Fitting a nanobody to the putative HNH nuclease YajD

A leucine on a helix, with further nonpolar side chains and a polar turn nearby, marks this site on the target, the putative HNH nuclease YajD from Bacilli. All structures and outcomes here come from computed predictions of the interface, not from binding measurements.

Target sequence: MPMMKICKCGKIIPIDKRRCSYCDKENPEKYNNKIRHERYDKLRRNKQSKSFYNSKAWRMTRVSALSRDNYLCVHCLLDGHILPAEEVDHIIPIKVDWGKRLSLDNLQSLCFKCHRVKTRADKLKYKELQV

Starting nanobody: QVQLVESGGGSVQAGGSLRLSCAASGTLSSSYVVGWFRQAPGKEREGVAALFLRNGGIYYADSVKGRFTVSLDNAKNTVYLQMNSLKPEDTALYYCAAILYRGGSYSPADGKKYWGQGTQVTVSA

The predicted pose of the binder on its target:
């Protein structure tokens, strides 16, 4: 009769096996590493975004977008209304396409209300990238 | 006072092109934004593009970006809308408007509009 031992989960298994079939299919180190990599990548992207918005390159590009847009909310303008801009928005968010972060054709000047509306729409459009 | 007349509308098959004209009969000073708007049956009017006469800045709605181009002919006092790669959903009555914007601080006179009569664009599948 083959000798038996106890797996780390408490199941009785043959002595020539290291783990039961359940523990063998689960790789806790691989699973934990995936979670650590995803958490690290999210924190790194947030730090990168904060550093970018403080950069001289962003400040100069933001002024260029505002000047192009005549300091007006362009969404209000397309509704036929003249309202001042308060923010410069990335049409494609920088977390979605980092390469377009300084592209004027990816920038639009918005009032606070239109910026909130656009930000909410972006969260719905790109929600799988934020999980 | 500014009067605007649109022209150049018509019927075209999908993928085709049309050029709309917005001719002004009054002074178009640098205090105006020239906007292109459209209205499809049963829908609200929507802005398509805007041209700032003060600095030549142009903004396009996402739905037309890369397909439509705005230009100005100062000699003819005319703003053009070049429409390429037309789609059935571009079917609408197209208007131009001159919208007063004096720049700098917000003014109560800002936003006064002068509209054209519209020109029909029909795009068949």
């Amino acid at each position: 009769m083959p000798m038996m031992k106890i797996c780390k989960c408490g199941k009785i298994i043959p002595i020539d096996k290291r783990r039961c079939s359940y523990c063998d299919k689960e790789n806790p180190e691989k699973y934990n590493n995936k979670i650590r990599h995803e958490r690290y990548d999210k924190l790194r992207r947030n730090k990168q975004s904060k550093s970018f918005y403080n950069s001289k390159a962003w400040r100069m590009t933001r002024v260029s977008a505002l000047s192009r847009d005549n300091y007006l909310c362009v969404h209000c303008l397309l509704d036929g209304h003249i309202l001042p801009a308060e923010e410069v928005d990335h049409i494609i968010p920088i977390k979605v396409d980092w390469g377009k972060r300084l592209s004027l054709d990816n920038l639009q000047s918005l009032c606070f209300k239109c910026h909130r509306v656009k930000t909410r729409a972006d969260k719905l459009k790109y929600k799988e990238l934020q999980v | 006072q500014v009067q605007l007349v649109e022209s150049g509308g018509g019927s075209v098959q999908a993928g085709g092109s049309l050029r709309l004209s917005c001719a002004a009969s009054g002074t178009l000073s640098s205090s105006y934004v020239v906007g292109w708007f459209r209205q499809a049956p049963g829908k609200e009017r929507e802005g398509v593009a805007a041209l700032f006469l003060r600095n030549g800045g142009i903004y396009y709605a996402d739905s037309v970006k890369g397909r439509f181009t705005v230009s100005l002919d100062n000699a003819k006092n005319t703003v053009y809308l070049q429409m390429n790669s037309l789609k059935p959903e571009d079917t609408a009555l197209y208007y131009c408007a001159a919208i007063l914007y004096r720049g700098g601080s917000y003014s109560p006179a800002d936003g006064k509009k002068y509209w054209g009569q519209g020109t029909q664009v029909t795009v068949s599948a």

In the starting model, the binder's Val33, Ala50 and Phe52 gather around that leucine, target Leu77. The binder's CDR2 loop also reaches target Asn70, while its CDR3 loop lies against target Ile82.

What does Y59W in CDR2 do? Predicted binding is far weaker. Binder Tyr59 rests on target Val74 and Leu78 and hydrogen-bonds to Gln108, whereas the variant cannot be placed reliably. Tryptophan is larger and lacks the hydroxyl, and either difference could matter.

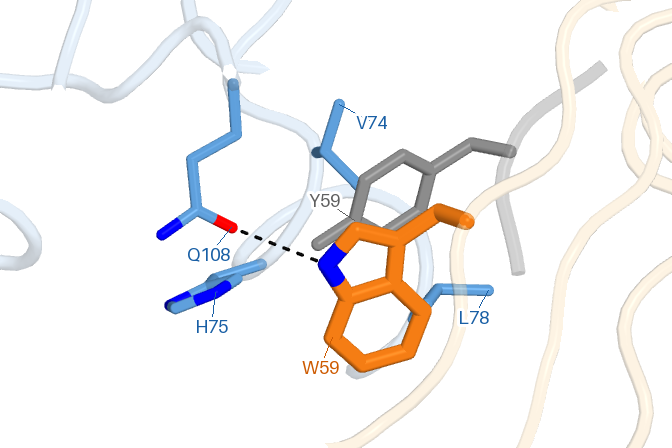
Y59W beside target Val74, His75, Leu78 and Gln108, with the old side chain gray, the new one orange and target residues blue. Each close-up shows one of several predicted models, with close polar atoms joined by dashes; only those that persist from model to model count as bonds in the text.

How does L100D in CDR3 compare with the start? It is expected to be a much weaker binder. Binder Leu100 only grazes target Ile82, so contacts do not explain why the binding mode becomes uncertain. A charge here may disturb the loop's shape.

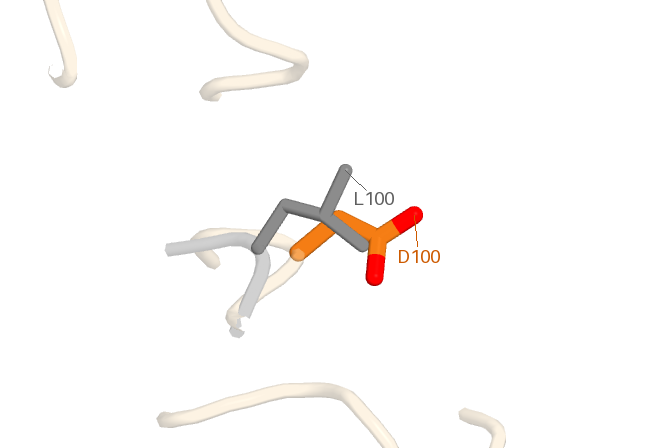
L100D, with no target residue near enough to show.

What follows from pairing F52T in CDR2 with G111A in CDR3? Predicted binding is much weaker, with no dependable placement. Binder Phe52 had covered target Asp69, Asn70, Leu72 and Leu77, while binder Gly111 brushed target Ile82. This step cannot separate the two replacements.

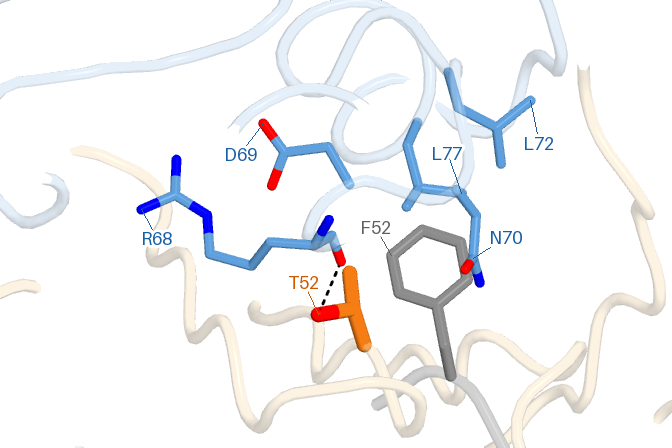
F52T among target Arg68, Asp69, Asn70, Leu72 and Leu77.

What about A50I and L53S in CDR2, with D110N and K112Y in CDR3? This variant is expected to be a stronger binder and becomes the best design so far. Binder Ile50 reaches target Leu78 as well as Leu77. Where the lysine had no lasting contact, binder Tyr112 lies against target Leu77 and Gly80 and hydrogen-bonds to the Leu77 backbone. Binder positions 53 and 110 make no stable contact. The nanobody also shifts, and its Tyr59 gains a hydrogen bond to target Arg68. Fuller coverage of the helix may explain the gain, though no replacement is isolated.

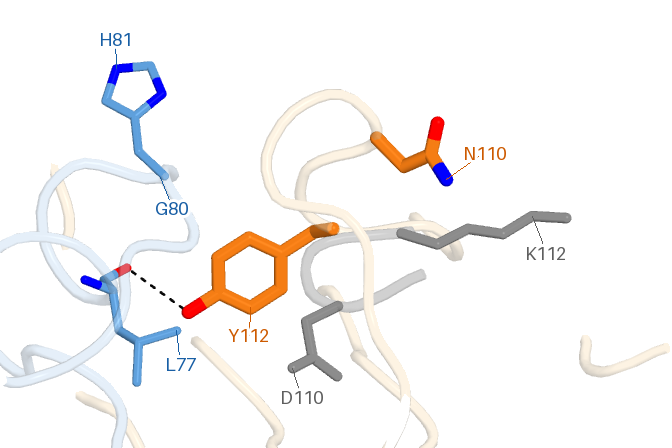
K112Y and D110N with target Leu77, Gly80 and His81.

On this new background, how does F52T fare alone? Predicted binding is stronger, and the replacement is kept. The ring had leaned on target Asp69, Asn70, Val74 and Leu77. Threonine still touches Asp69, hydrogen-bonds to the target's Arg68 backbone and uses its own backbone to bond with Asn70. A small polar residue seems to suit this turn, so the earlier loss may reflect G111A or the different background.

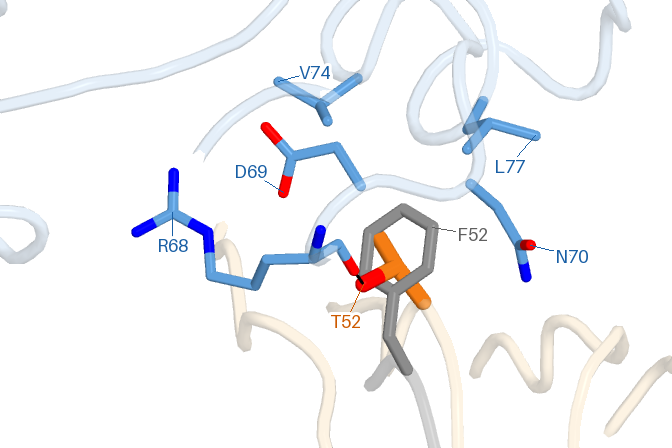
F52T beside target Arg68, Asp69, Asn70, Val74 and Leu77.

What happens with I50W and N55R, both in CDR2? The result is expected to be a far weaker binder, and its position on the target is unresolved. Binder Ile50 had fitted against target Val74, Leu77 and Leu78, while binder Asn55 skimmed target Arg68. Tryptophan may crowd the helix, or the new arginine may repel Arg68.

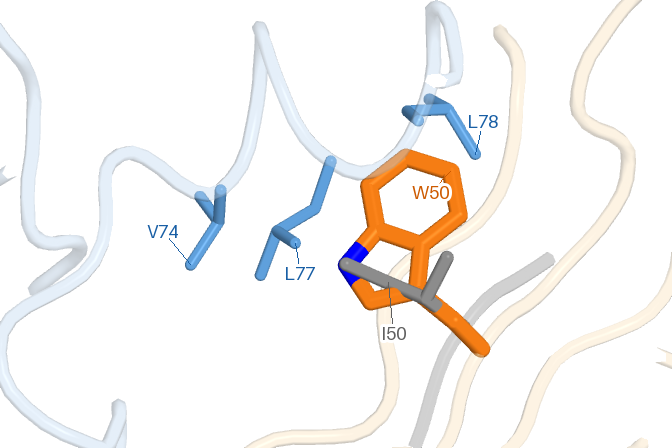
I50W with target Val74, Leu77 and Leu78.

Where do I50A, S53L, G57S and Y112R lead? Predicted binding is far weaker, and no convincing complex emerges. The binder's Ser53 and Gly57 had only light contact around target Arg68, but its Ile50 and Tyr112 both held target Leu77. Losing those two side chains is a plausible cause.

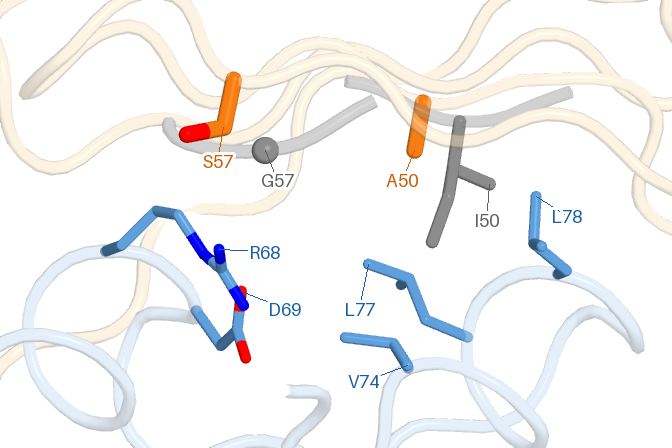
I50A and G57S near target Arg68, Asp69, Val74, Leu77 and Leu78.

How do G111I and Y112A in CDR3 perform together? The pair gives weaker predicted binding. Binder Ile111 settles on target Ile82, which glycine hardly reached, but binder Ala112 loses the tyrosine's hold on target Leu77 and Gly80. The added packing apparently does not compensate.

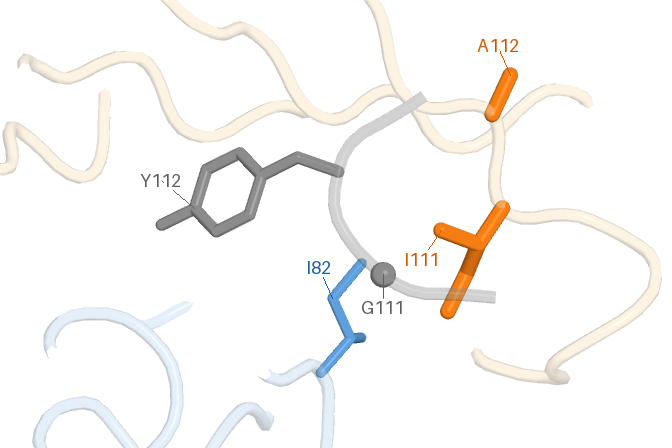
Y112A and G111I with target Ile82.

What comes of combining V33R in CDR1 with S53T, P108L and Y112V? A much weaker binder is expected, with no trustworthy pose. The binder's Val33 and Tyr112 had touched target Leu77, its Pro108 had met target Ile82, and its Ser53 was peripheral. A charge beside the leucine or the missing ring could each be costly.

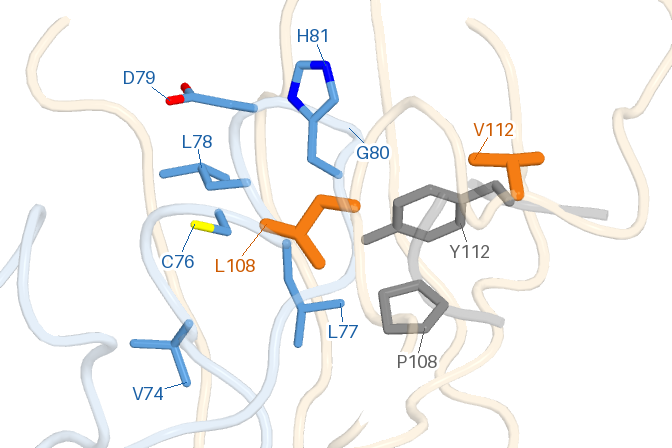
P108L and Y112V by target Val74 and the stretch from Cys76 to His81.

What is the effect of Y101V and A109E in CDR3? Predicted binding is stronger, making this the best design so far. Binder Val101 keeps the tyrosine's contact with target Asn70 and adds Leu72, a natural partner for a branched nonpolar side chain. Binder Glu109 has no lasting contact, where alanine had grazed target Ile82, and binder Pro108 also leaves Ile82. The new packing may be responsible, but neither replacement is tested alone.

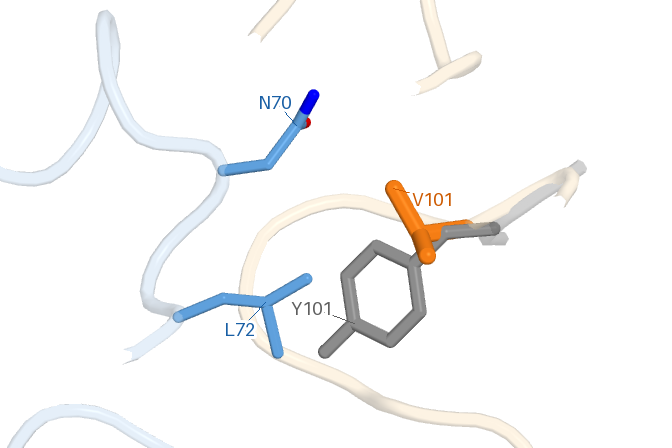
Y101V beside target Asn70 and Leu72.

How does G103L in CDR3 turn out? Predicted binding is about the same, so glycine stays. Neither residue engages the target steadily, which may be why the extra bulk matters little.

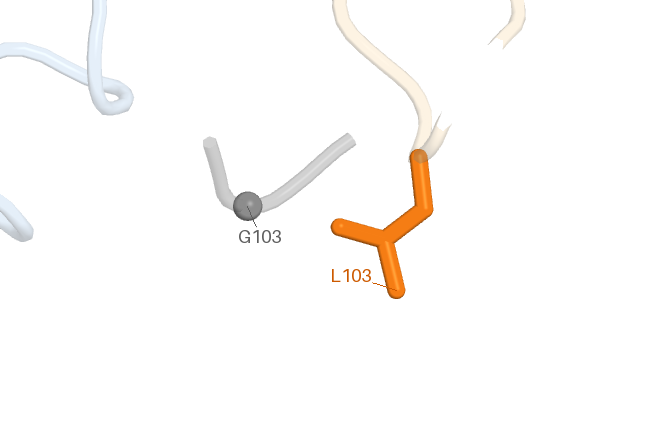
G103L, with no target residue within drawing distance.

What do T52D and Y59T in CDR2 do alongside S105K and Y106F in CDR3? They make predicted binding far weaker and leave the pose in doubt. The binder's Thr52 and Tyr59 had supplied hydrogen bonds along target Arg68 to Asn70, its Tyr106 had rested on target Leu72 and Ile82, and its Ser105 had no steady partner. Aspartate may repel target Asp69, and threonine may be too short to replace tyrosine.

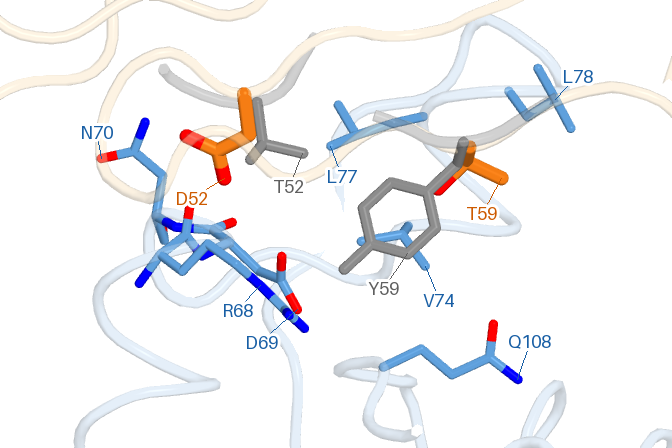
Y59T and T52D with target residues including Arg68, Asp69, Asn70, Val74 and Gln108.

What does Y112K do by itself? The variant is expected to be a weaker binder. Lysine keeps neither the backbone hydrogen bond to target Leu77 nor the packing against Leu77, Gly80 and Ile82. This step isolates binder Tyr112 and suggests that its ring and hydroxyl suit the helix end better than a flexible charged chain.

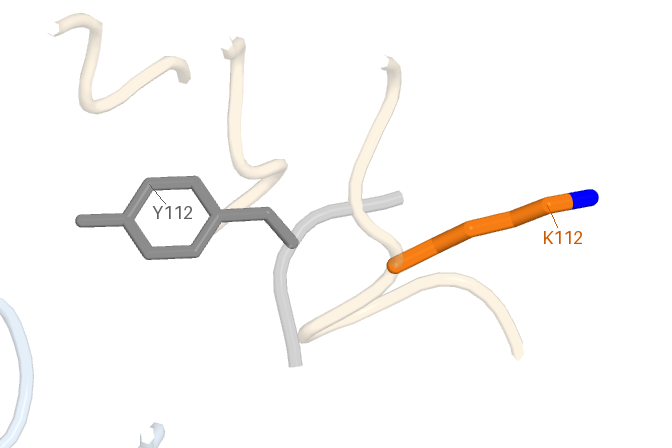
Y112K, with no target residue close enough to appear.

And S53G, Y106H, S107L and Y112I together? Predicted binding is weaker. Binder Gly53 still brushes target Asn70, but none of the new CDR3 residues holds a contact, whereas the tyrosines had covered target Leu72, Leu77, Gly80 and Ile82. Nonpolar character alone may be insufficient at binder position 112, although the other replacements cloud that inference.

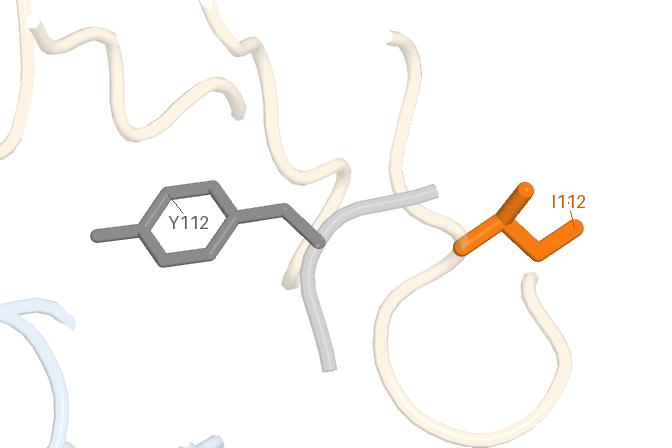
Y112I, with no target residue in range.

How does the design respond to Y59N with G104A? It is expected to bind more weakly. Binder Tyr59 had hydrogen-bonded to target Arg68 and Asp69 and pressed against Asp69, Val74 and Gln108; asparagine retains only Val74. Binder position 104 makes no stable contact either way, so the shorter residue at 59 is the likelier cause.

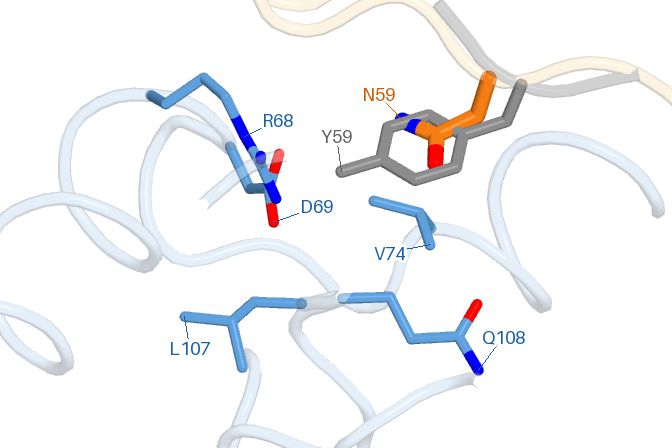
Y59N among target Arg68, Asp69, Val74, Leu107 and Gln108.

What does G103K bring? Predicted binding is essentially unchanged, and the replacement is not kept. Lysine reaches target Tyr71 where glycine had no regular partner, showing that an added contact need not improve a prediction.

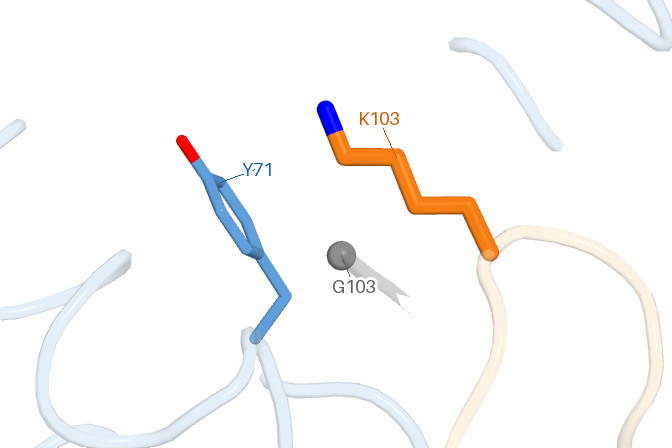
G103K next to target Tyr71.

How does Y106W in CDR3 compare with the best design so far? It is expected to bind about equally well, and tyrosine stays. Both rings lie on target Leu72 and Ile82, and tryptophan also reaches Pro84. This nonpolar surface seems to accept either.

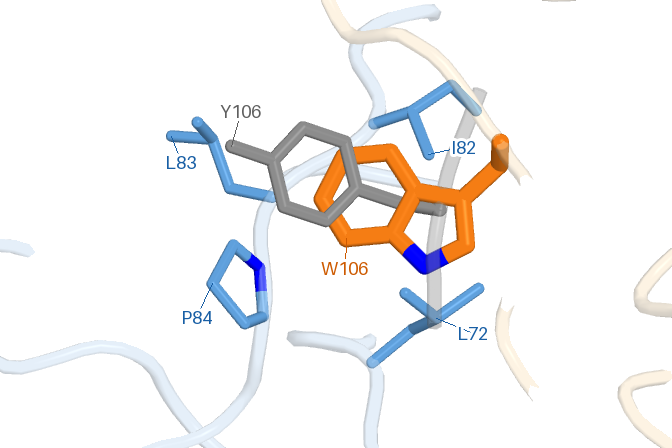
Y106W with target Leu72, Ile82, Leu83 and Pro84.

The best design overall carries A50I, F52T, L53S, Y101V, A109E, D110N and K112Y. Its interface is modelled with confidence, and it is expected to be a far stronger binder than the start.

Final sequence: QVQLVESGGGSVQAGGSLRLSCAASGTLSSSYVVGWFRQAPGKEREGVAILTSRNGGIYYADSVKGRFTVSLDNAKNTVYLQMNSLKPEDTALYYCAAILVRGGSYSPENGYKYWGQGTQVTVSA

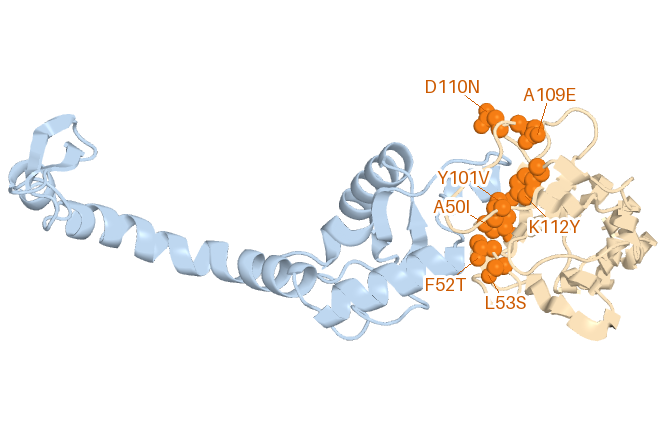
The whole final complex, with the target pale blue, the binder pale orange and side chains that differ from the start as orange spheres.

The predictions favor a binder that surrounds the target's Val74, Leu77 and Leu78 with moderately sized nonpolar side chains, here Val33 and Ile50. At the helix end they favor binder Tyr112, which combines packing with a hydrogen bond to the target backbone, while framework Phe37 also meets target Gly80. For the target's polar stretch from Arg68 to Asn70, they favor a small hydrogen-bonding threonine at binder position 52, in this background, and tyrosine at 59. The binder's Ile99, Val101 and an aromatic residue at 106 cover target Leu72 and Ile82, while its position 103 is tolerant.

The predictions argue against replacing the binder's Tyr59 or Tyr112, or putting aspartate at its position 100. On the less direct evidence of combined replacements, they also discourage tryptophan at binder position 50, arginine at 33 or 55, and aspartate at 52.